The target is a DUF3592 domain-containing protein from Enterobacteriaceae, possibly one domain of it.

Target sequence: MALISWIMLKLSWLIPLAGLSFAGYVAFLTHKSNKRDANIKENGVDVEATIMEVVPDKYQRVNNKIVSVVTVKYICSGQTITSKRGIRVYVTDKDKIQMGELLRIRVNPDRPADFYYLDHENC

Starting nanobody: QVQLQESGGGLVQPGGSLRLSCAASGTDFSLLNAGWYRQAPGKERELVASINDRGTTAYAESVEGRFTISRDNVKNTLYLQMNSLKPEDTAMYYCRDYDYGSWGQGTQVTVSS

The predicted pose of the binder on its target:
């Protein structure tokens, strides 16, 4: 009885301490993630990218919009980077999304795969 | 705390292939935001390939079409398949986890006749 009660008292303190440690860890991760996301949105680098290839999605057509996978080339941090991402455009803007045309994108210079189109819907 | 271990480097002839692996330990994550970098002697470390948590990839133009970055979420392993290797690809290759900012110690790739 006394040993069990003493053990339960020690366990009653361990659980709150573990909970506080976990809560502190989660708060730290959340804060780091929020700063990263805000930094990308506010401090990303806007660049012009050249369209190298357009592959239309012939099975995806919603309202007057077309989805395509676009391969872009741009310069970031002194290197020429190639990446691809889906884009959704109005059918009336289809001519603006062709090989050789320019797109405005925002790139995270520390994570080159993190980019998005500034003037068009991203997929 | 995250530790990264690269493997798969070695000596290979021009035109050959290698597959690099980067295994993460010490944390429950799948290298969701990660990349491969390389550094040749006397040069600055440069990007080779990058992948994010949406599966978007980016490649340096010098390796585009020859190298493929991929990820195995079950094994928490990042891969770099290197085909059509050239002497210019000779470098120490490093894996990086973007979420923790961690680097591996590197694996040497040497492309020579």
């Amino acid at each position: 009885m006394a040993l069990i009660s003493w053990i339960m008292l020690k366990l009653s303190w361990l659980i709150p301490l573990a909970g506080l440690s976990f809560a502190g860890y989660v708060a730290f991760l959340t804060h780091k993630s929020n700063k990263r996301d805000a930094n990308i949105k506010e401090n990303g680098v806007d660049v012009e990218a050249t369209i190298m290839e357009v592959v239309p999605d012939k099975y995806q057509r919603v309202n007057n919009k077309i989805v395509s996978v676009v391969t872009v080339k741009y310069i970031c941090s002194g290197q020429t980077i190639t990446s691809k991402r889906g884009i959704r455009v109005y059918v009336t803007d289809k001519d603006k999304i062709q090989m050789g045309e320019l797109l405005r994108i925002r790139v995270n210079p520390d994570r080159p795969a993190d980019f998005y189109y500034l003037d068009h819907e991203n997929c | 705390q995250v530790q990264l271990q690269e493997s798969g480097g070695g000596l290979v002839q021009p035109g050959g292939s290698l597959r690099l692996s980067c295994a993460a330990s010490g944390t429950d994550f799948s290298l969701l935001n990660a990349g491969w970098y390389r550094q040749a002697p006397g040069k600055e470390r440069e990007l080779v390939a990058s992948i994010n948590d949406r599966g978007t990839t980016a490649y340096a133009e010098s390796v585009e079409g020859r190298f493929t970055i991929s990820r195995d979420n079950v094994k928490n392993t990042l891969y770099l398949q290197m085909n059509s290797l050239k002497p210019e690809d000779t470098a120490m290759y490093y894996c990086r986890d973007y979420d923790y900012g961690s680097w591996g110690q590197g694996t040497q790739v040497t492309v020579s006749s």

Every structure and every outcome below was computed by a structure prediction model; nobody measured binding.

## Candidate 1: positions 52 and 98

Histidine in place of Asn52 and aspartate in place of Tyr98 scored above the starting design, so both swaps were carried forward as the running best. (Numbering runs straight along each chain.) In CDR2, Asn52 had hydrogen-bonded to the target's Asp114 and the backbone of its Ala113; His52 made only light contact there. In CDR3, Asp98 kept Tyr98's backbone hydrogen bond to the target's Arg111 and its packing on that residue. An acidic side chain probably suits the neighbourhood of a basic one, but the two swaps were not separated.

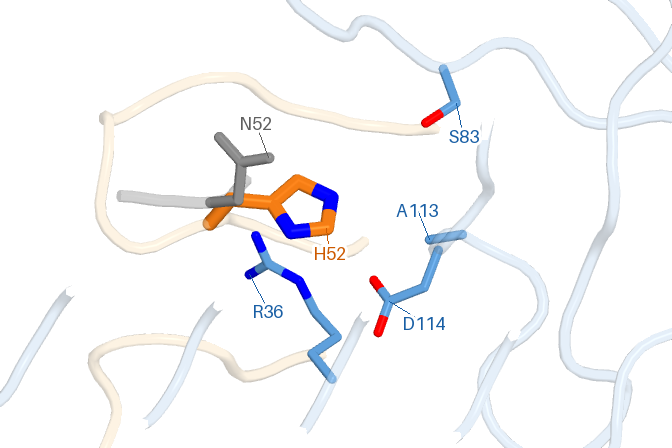
Close-up of histidine in place of Asn52, with the old side chain in gray, the new one in orange and the target's Arg36, Ser83, Ala113 and Asp114 in blue. Here and below, any dashes link polar atoms that lie close in one sampled model; a bond that most other predictions lack is treated as absent in the text.

## Candidate 2: positions 29 and 96

Tyrosine in place of Phe29 and isoleucine in place of Arg96 scored below the running best, and both were dropped. Phe29, in CDR1, had packed on the target's Tyr25 and Phe28; Tyr29 held no lasting contact. Arg96, in CDR3, had formed a salt bridge with the target's Asp110 and a hydrogen bond to its backbone. Isoleucine has no charge to offer Asp110, which may account for part of the drop.

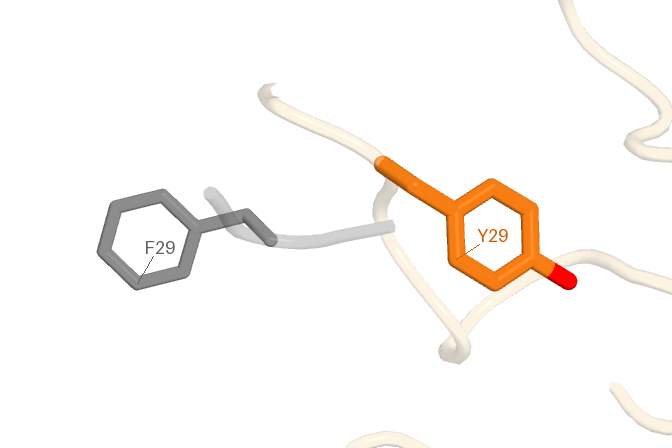
Close-up of tyrosine in place of Phe29, with the old binder laid onto the new pose and no target residue near enough to be drawn.

## Candidate 3: positions 52 and 96

With tryptophan in place of His52 and leucine in place of Arg96, the score fell far below the running best. The model no longer placed the binder reliably, so the new contacts cannot be read. What stood to be lost was clear: His52's light touch on the target's Ser83, Ala113 and Asp114, and Arg96's salt bridge with Asp110. Leucine, being uncharged, could not have replaced that bridge.

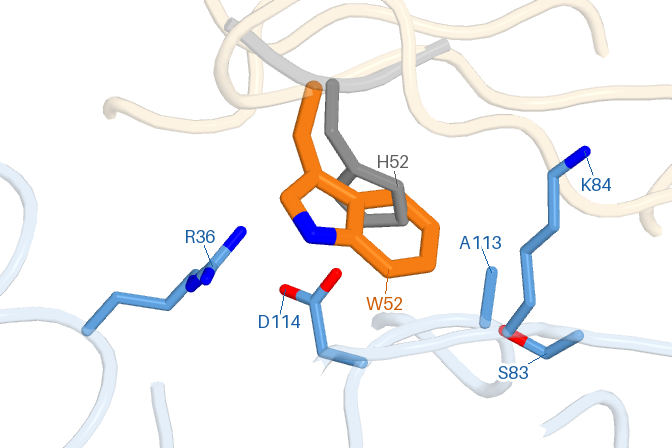
Close-up of tryptophan in place of His52, with the target's Arg36, Ser83, Lys84, Ala113 and Asp114.

## Candidate 4: positions 29 and 96

Tyrosine in place of Phe29 and lysine in place of Arg96 scored far below the running best. Tyr29 again lost the packing on the target's Tyr25 and Phe28. Lys96 kept the hydrogen bond to the backbone of Asp110 but not the salt bridge, even though lysine is also positively charged. Charge alone, it seems, did not make lysine a substitute for arginine here, though the swap at 29 may share the blame.

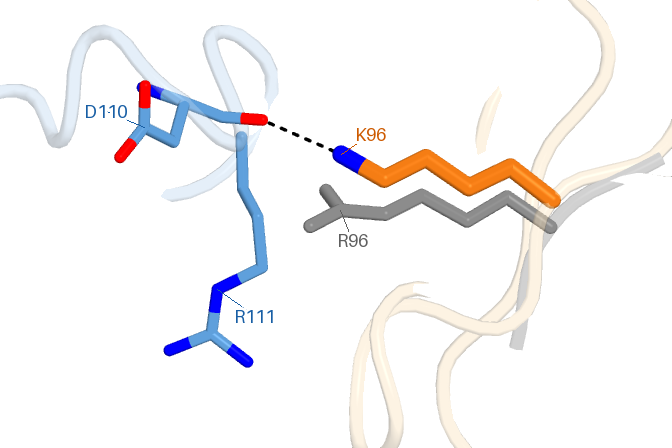
Close-up of lysine in place of Arg96, with the target's Asp110 and Arg111.

## Candidate 5: positions 53 and 59

Asparagine in place of both Asp53 and Tyr59, two CDR2 positions, scored below the running best. Asn59 kept the backbone-to-backbone hydrogen bond with the target's Thr82. Asp53 had lain lightly against the target's Leu29 and Arg36, while Asn53 only brushed Lys32. Elsewhere, His52 gained a hydrogen bond to Arg36, but Glu64 stopped packing on Thr82 and Asp98 on Arg111. Losing a negative charge near basic residues is one plausible cost.

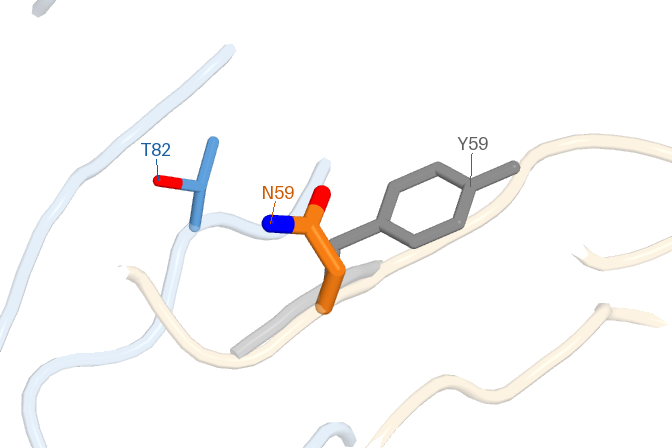
Close-up of asparagine in place of Tyr59, with the target's Thr82.

## Candidate 6: positions 29 and 50

Tyrosine in place of Phe29 and arginine in place of Ser50 scored far below the running best, with no dependable pose. Before the swaps, Phe29 had packed on the target's Tyr25 and Phe28, and the small Ser50 of CDR2 had sat lightly against Ala113. Arginine is much larger than serine and may not have fitted, but the pair leaves the cause open.

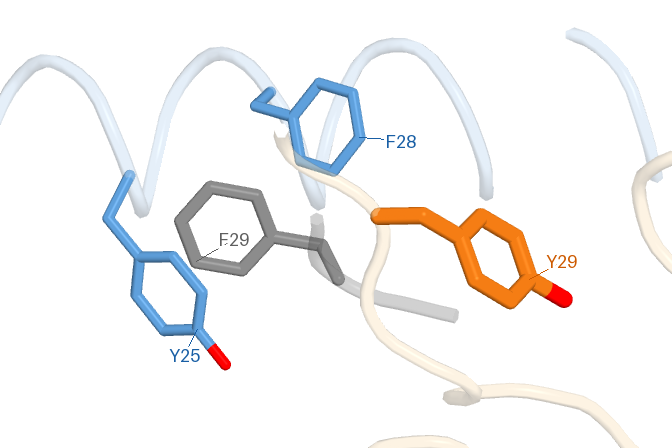
Close-up of tyrosine in place of Phe29, laid onto the earlier design's pose, with the target's Tyr25 and Phe28.

## Candidate 7: positions 52 and 101

Asparagine in place of His52, a return to the starting residue, and aspartate in place of Gly101 together scored below the running best. Asn52 recovered its hydrogen bonds to Asp114 and the backbone of Ala113. Position 101, in CDR3, had no lasting target contact before or after. Leu47 lost its packing on Ala113, and Arg54 came near the target's like-charged Arg85. With more bonds at 52 yet a lower score, the contacts do not settle the matter.

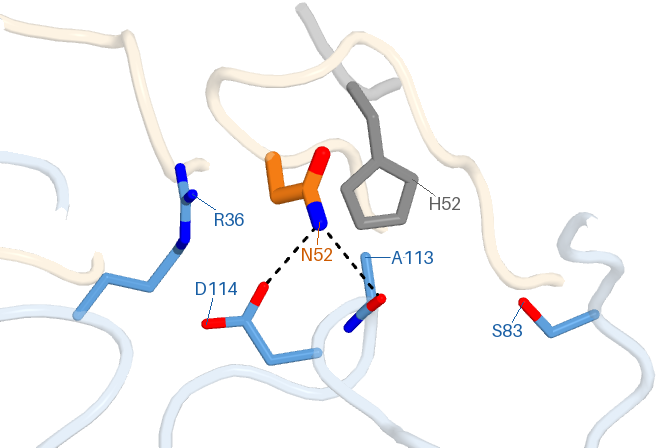
Close-up of asparagine in place of His52, with the target's Arg36, Ser83, Ala113 and Asp114.

## Candidate 8: positions 52 and 99

Tryptophan in place of His52 and glutamate in place of Asp99 scored far below the running best. This time Trp52 was placed, packing on the target's Arg36 and Ala113. In CDR3, Asp99 had formed a salt bridge with the target's Lys32; Glu99 kept the charge but merely grazed Lys32 and Arg111. Phe29 also let go of Tyr25 and Phe28. The longer acid may have fitted Lys32 less well, though tryptophan's share is unknown.

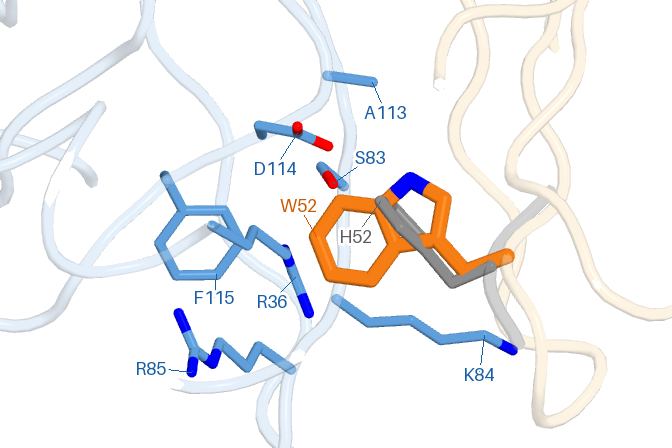
Close-up of tryptophan in place of His52, with the target's Arg36, Ser83, Lys84, Arg85, Ala113, Asp114 and Phe115.

## Candidate 9: positions 54 and 58

Tyrosine in place of Arg54 and glutamate in place of Ala58, both in CDR2, scored far below the running best, and the predicted pose was unreliable. Arg54 had hydrogen-bonded to the backbone of the target's Cys123, and Ala58 had packed on Ser83 and Ala113. Glutamate is larger than alanine and charged, so it may have been a poor match for that close packing.

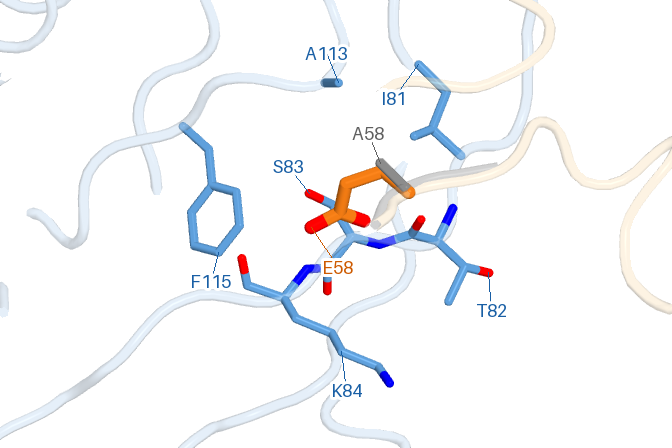
Close-up of glutamate in place of Ala58, laid onto the earlier design's pose, with the target's Ile81, Thr82, Ser83, Lys84, Ala113 and Phe115.

## Candidate 10: positions 53 and 99

Leucine in place of Asp53 and alanine in place of Asp99 scored far below the running best, again without a trustworthy pose. Asp53 had rested lightly near the target's Leu29 and Arg36, and Asp99 had held Lys32 through a salt bridge. Both swaps removed a negative charge facing a basic part of the target, a likely reason for the fall.

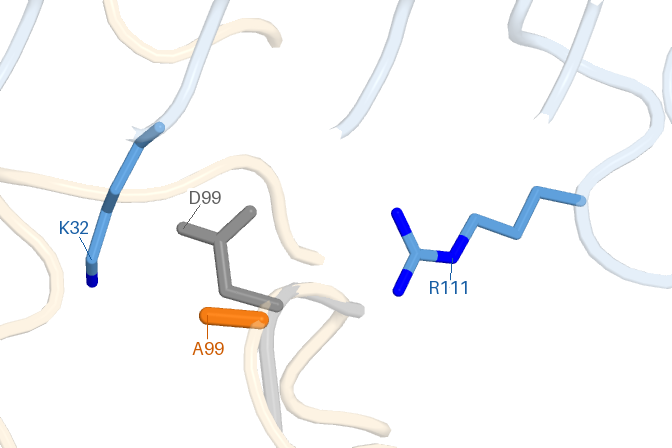
Close-up of alanine in place of Asp99, laid onto the earlier design's pose, with the target's Lys32 and Arg111.

## Candidate 11: positions 29 and 96

Glutamate in place of Phe29 and serine in place of Arg96 scored below the running best. Glu29 still packed on the target's Phe28 but lost Tyr25. Ser96 made no lasting contact, so the salt bridge with Asp110 was gone; serine is short and uncharged. Glu46 gained packing on the target's Gln79 as Ala60 lost it.

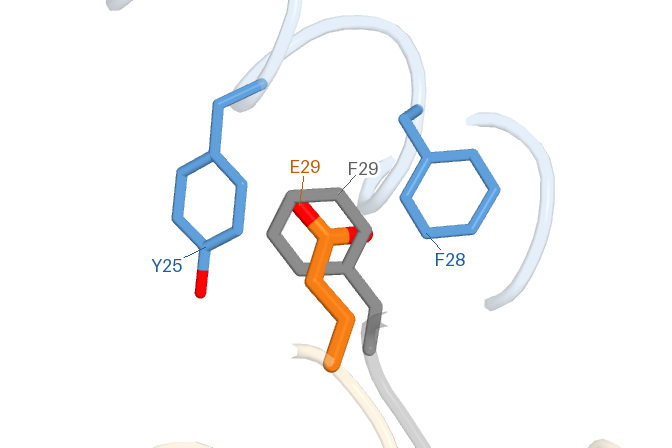
Close-up of glutamate in place of Phe29, with the target's Tyr25 and Phe28.

## Candidate 12: positions 32 and 59

Glutamate in place of the binder's Leu32 and isoleucine in place of Tyr59 scored below the running best. Glu32, in CDR1, formed a salt bridge with the target's Lys32, where leucine had made only glancing contact. Ile59 kept the backbone pairing with Thr82. Against that, Phe29 lost Tyr25 and Phe28, and Glu64 lost its packing on Thr82. The new salt bridge apparently did not make up for these losses.

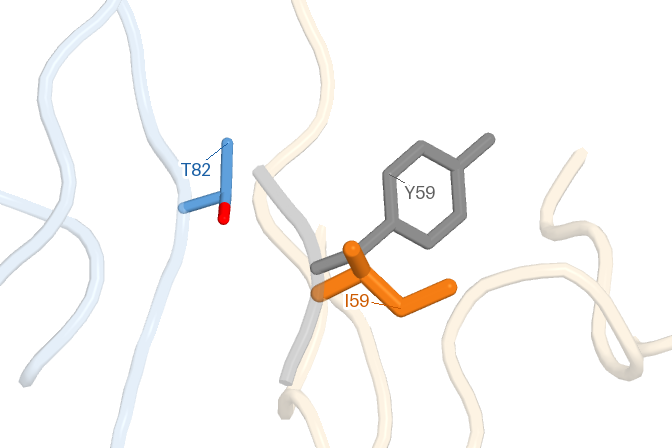
Close-up of isoleucine in place of Tyr59, with the target's Thr82.

## Candidate 13: positions 58 and 59

Threonine in place of Ala58 and leucine in place of Tyr59 scored far below the running best. Thr58 kept the packing on the target's Ser83 and Ala113 and added a hydrogen bond to Ser83, while Leu59 kept the backbone bond to Thr82. Phe29 lost both its partners and Asp98 its packing on Arg111, yet Asp53 gained a salt bridge with Lys32. These contacts do not explain so large a drop.

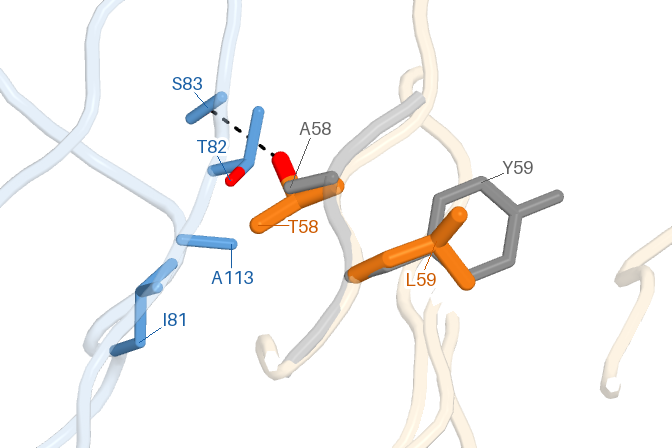
Close-up of threonine in place of Ala58 and leucine in place of Tyr59, with the target's Ile81, Thr82, Ser83 and Ala113.

## Candidate 14: positions 29 and 98

Leucine in place of Phe29 and glutamate in place of Asp98 scored above the running best, and both were carried forward. Leu29 itself had no lasting contact, but neighbouring Leu31 now packed on the target's Phe28 and made a backbone hydrogen bond to Lys32, while Asn33 hydrogen-bonded to Asp114. Glu98 kept the backbone bond to Arg111. Leu31 may have taken over the greasy contact that Phe29 gave up; the share of each swap is unknown.

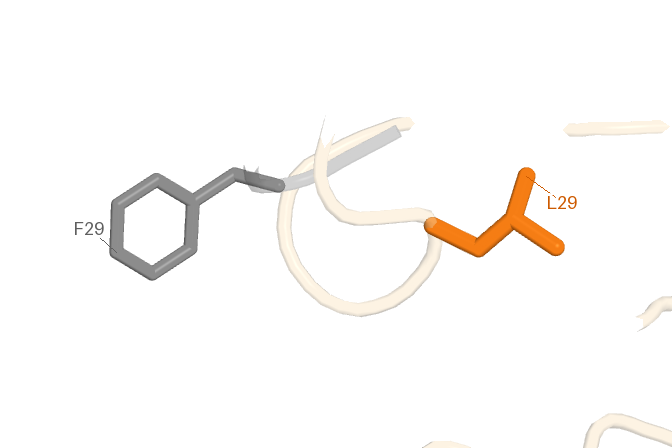
Close-up of leucine in place of Phe29, with the old binder laid onto the new pose and no target residue near enough to be drawn.

## Candidate 15: positions 33 and 59

Tyrosine in place of Asn33 and glutamate in place of Tyr59 scored level with the running best, which stayed as it was. Asn33, in CDR1, had hydrogen-bonded to the target's Arg36 and Asp114. Tyr33 packed on both and bonded to the backbone of Asp114. Glu59 kept the backbone pairing with Thr82. Leu31 lost its hold on Phe28 and Lys32, while His52 gained contacts with Arg36 and Asp114, so gains and losses may have cancelled.

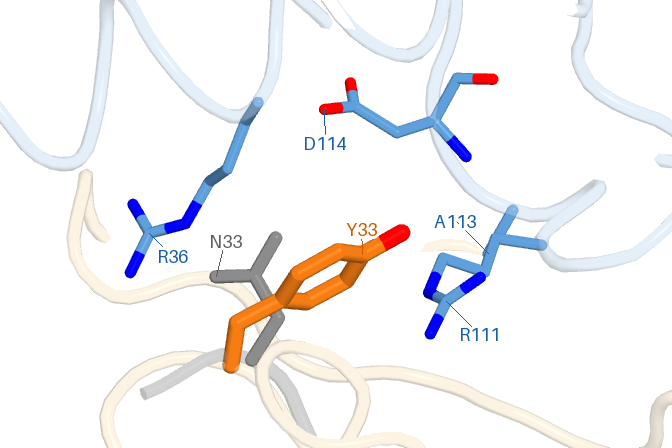
Close-up of tyrosine in place of Asn33, with the target's Arg36, Arg111, Ala113 and Asp114.

## Candidate 16: positions 33 and 59

Glutamate in place of Asn33 and asparagine in place of Tyr59 also scored about even with the running best, and neither was kept. Glu33 formed a salt bridge with the target's Arg111 but sat near the like-charged Asp114, which may have offset the benefit. Asn59 preserved the backbone bond to Thr82. Glu64 exchanged its packing on Thr82 for a salt bridge with Lys73.

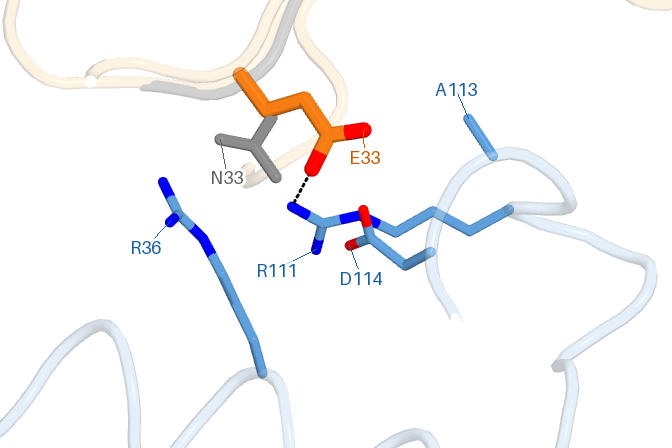
Close-up of glutamate in place of Asn33, with the target's Arg36, Arg111, Ala113 and Asp114.

## Candidate 17: positions 31 and 98

Glycine in place of Leu31 and leucine in place of Glu98 scored far below the running best, and the model gave no firm pose. Leu31 had packed on the target's Phe28, and Glu98 had lain beside Arg111. Glycine has no side chain to cover Phe28, and leucine no charge to set near Arg111; either loss could have contributed.

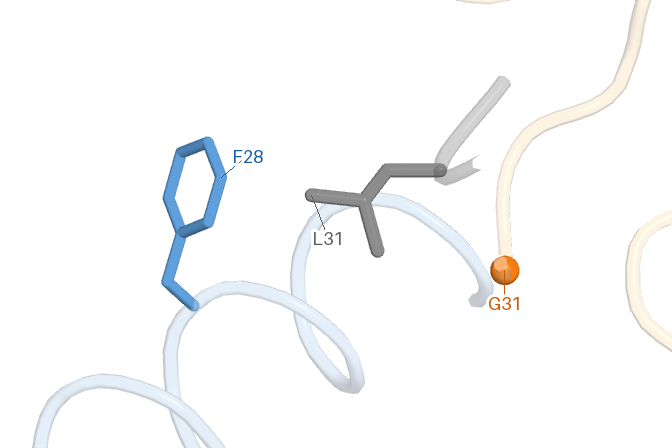
Close-up of glycine in place of Leu31, with the target's Phe28.

## The overall best

Candidate 14 remained the best design and scored far above the start. It carried leucine for Phe29, histidine for Asn52 and glutamate for Tyr98.

Final sequence: QVQLQESGGGLVQPGGSLRLSCAASGTDLSLLNAGWYRQAPGKERELVASIHDRGTTAYAESVEGRFTISRDNVKNTLYLQMNSLKPEDTAMYYCRDEDYGSWGQGTQVTVSS

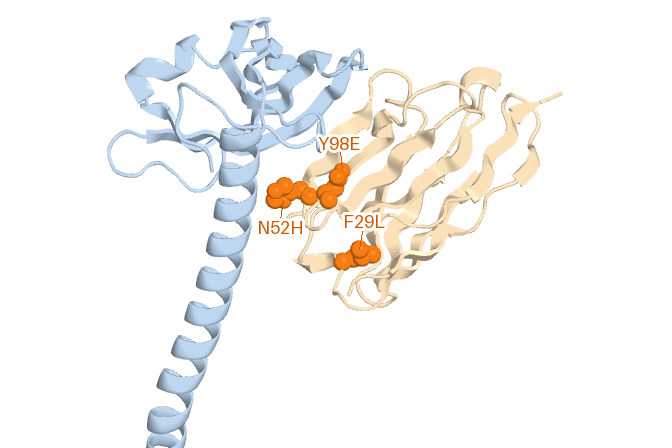
The whole final complex, with the target in pale blue, the binder in pale orange and the side chains that differ from the start as orange spheres.

## What this target wants from a binder

The predictions favored acidic side chains facing the target's basic patch. Asp99 paired with Lys32 and Arg36, and both glutamate and alanine there came with large drops. Asp53 paired with Arg36 in the final design, and its two replacements also scored below. At 98, beside Arg111, both gains brought in an acid, while leucine accompanied a large loss.

Arginine was favored at 96, where it held Asp110: isoleucine, leucine, lysine and serine all came in lower-scoring candidates. Leu31 was best kept to cover Phe28. At 29, leucine came with a gain, whereas tyrosine and glutamate came only with losses.

Ala58 was best left small, since glutamate and threonine both came with large drops. Histidine was favored at 52, and tryptophan was best avoided. Position 59 paired with Thr82 through its backbone whatever the side chain, and in the final background glutamate and asparagine were tolerated there, as were tyrosine and glutamate at 33.

Framework residues Leu47, Glu61 and Glu64 also held the target's strands, with Glu61 bridging to Lys73; they were never swapped, so keeping them is simply the cautious choice. Because every candidate carried two swaps, each of these preferences remains provisional.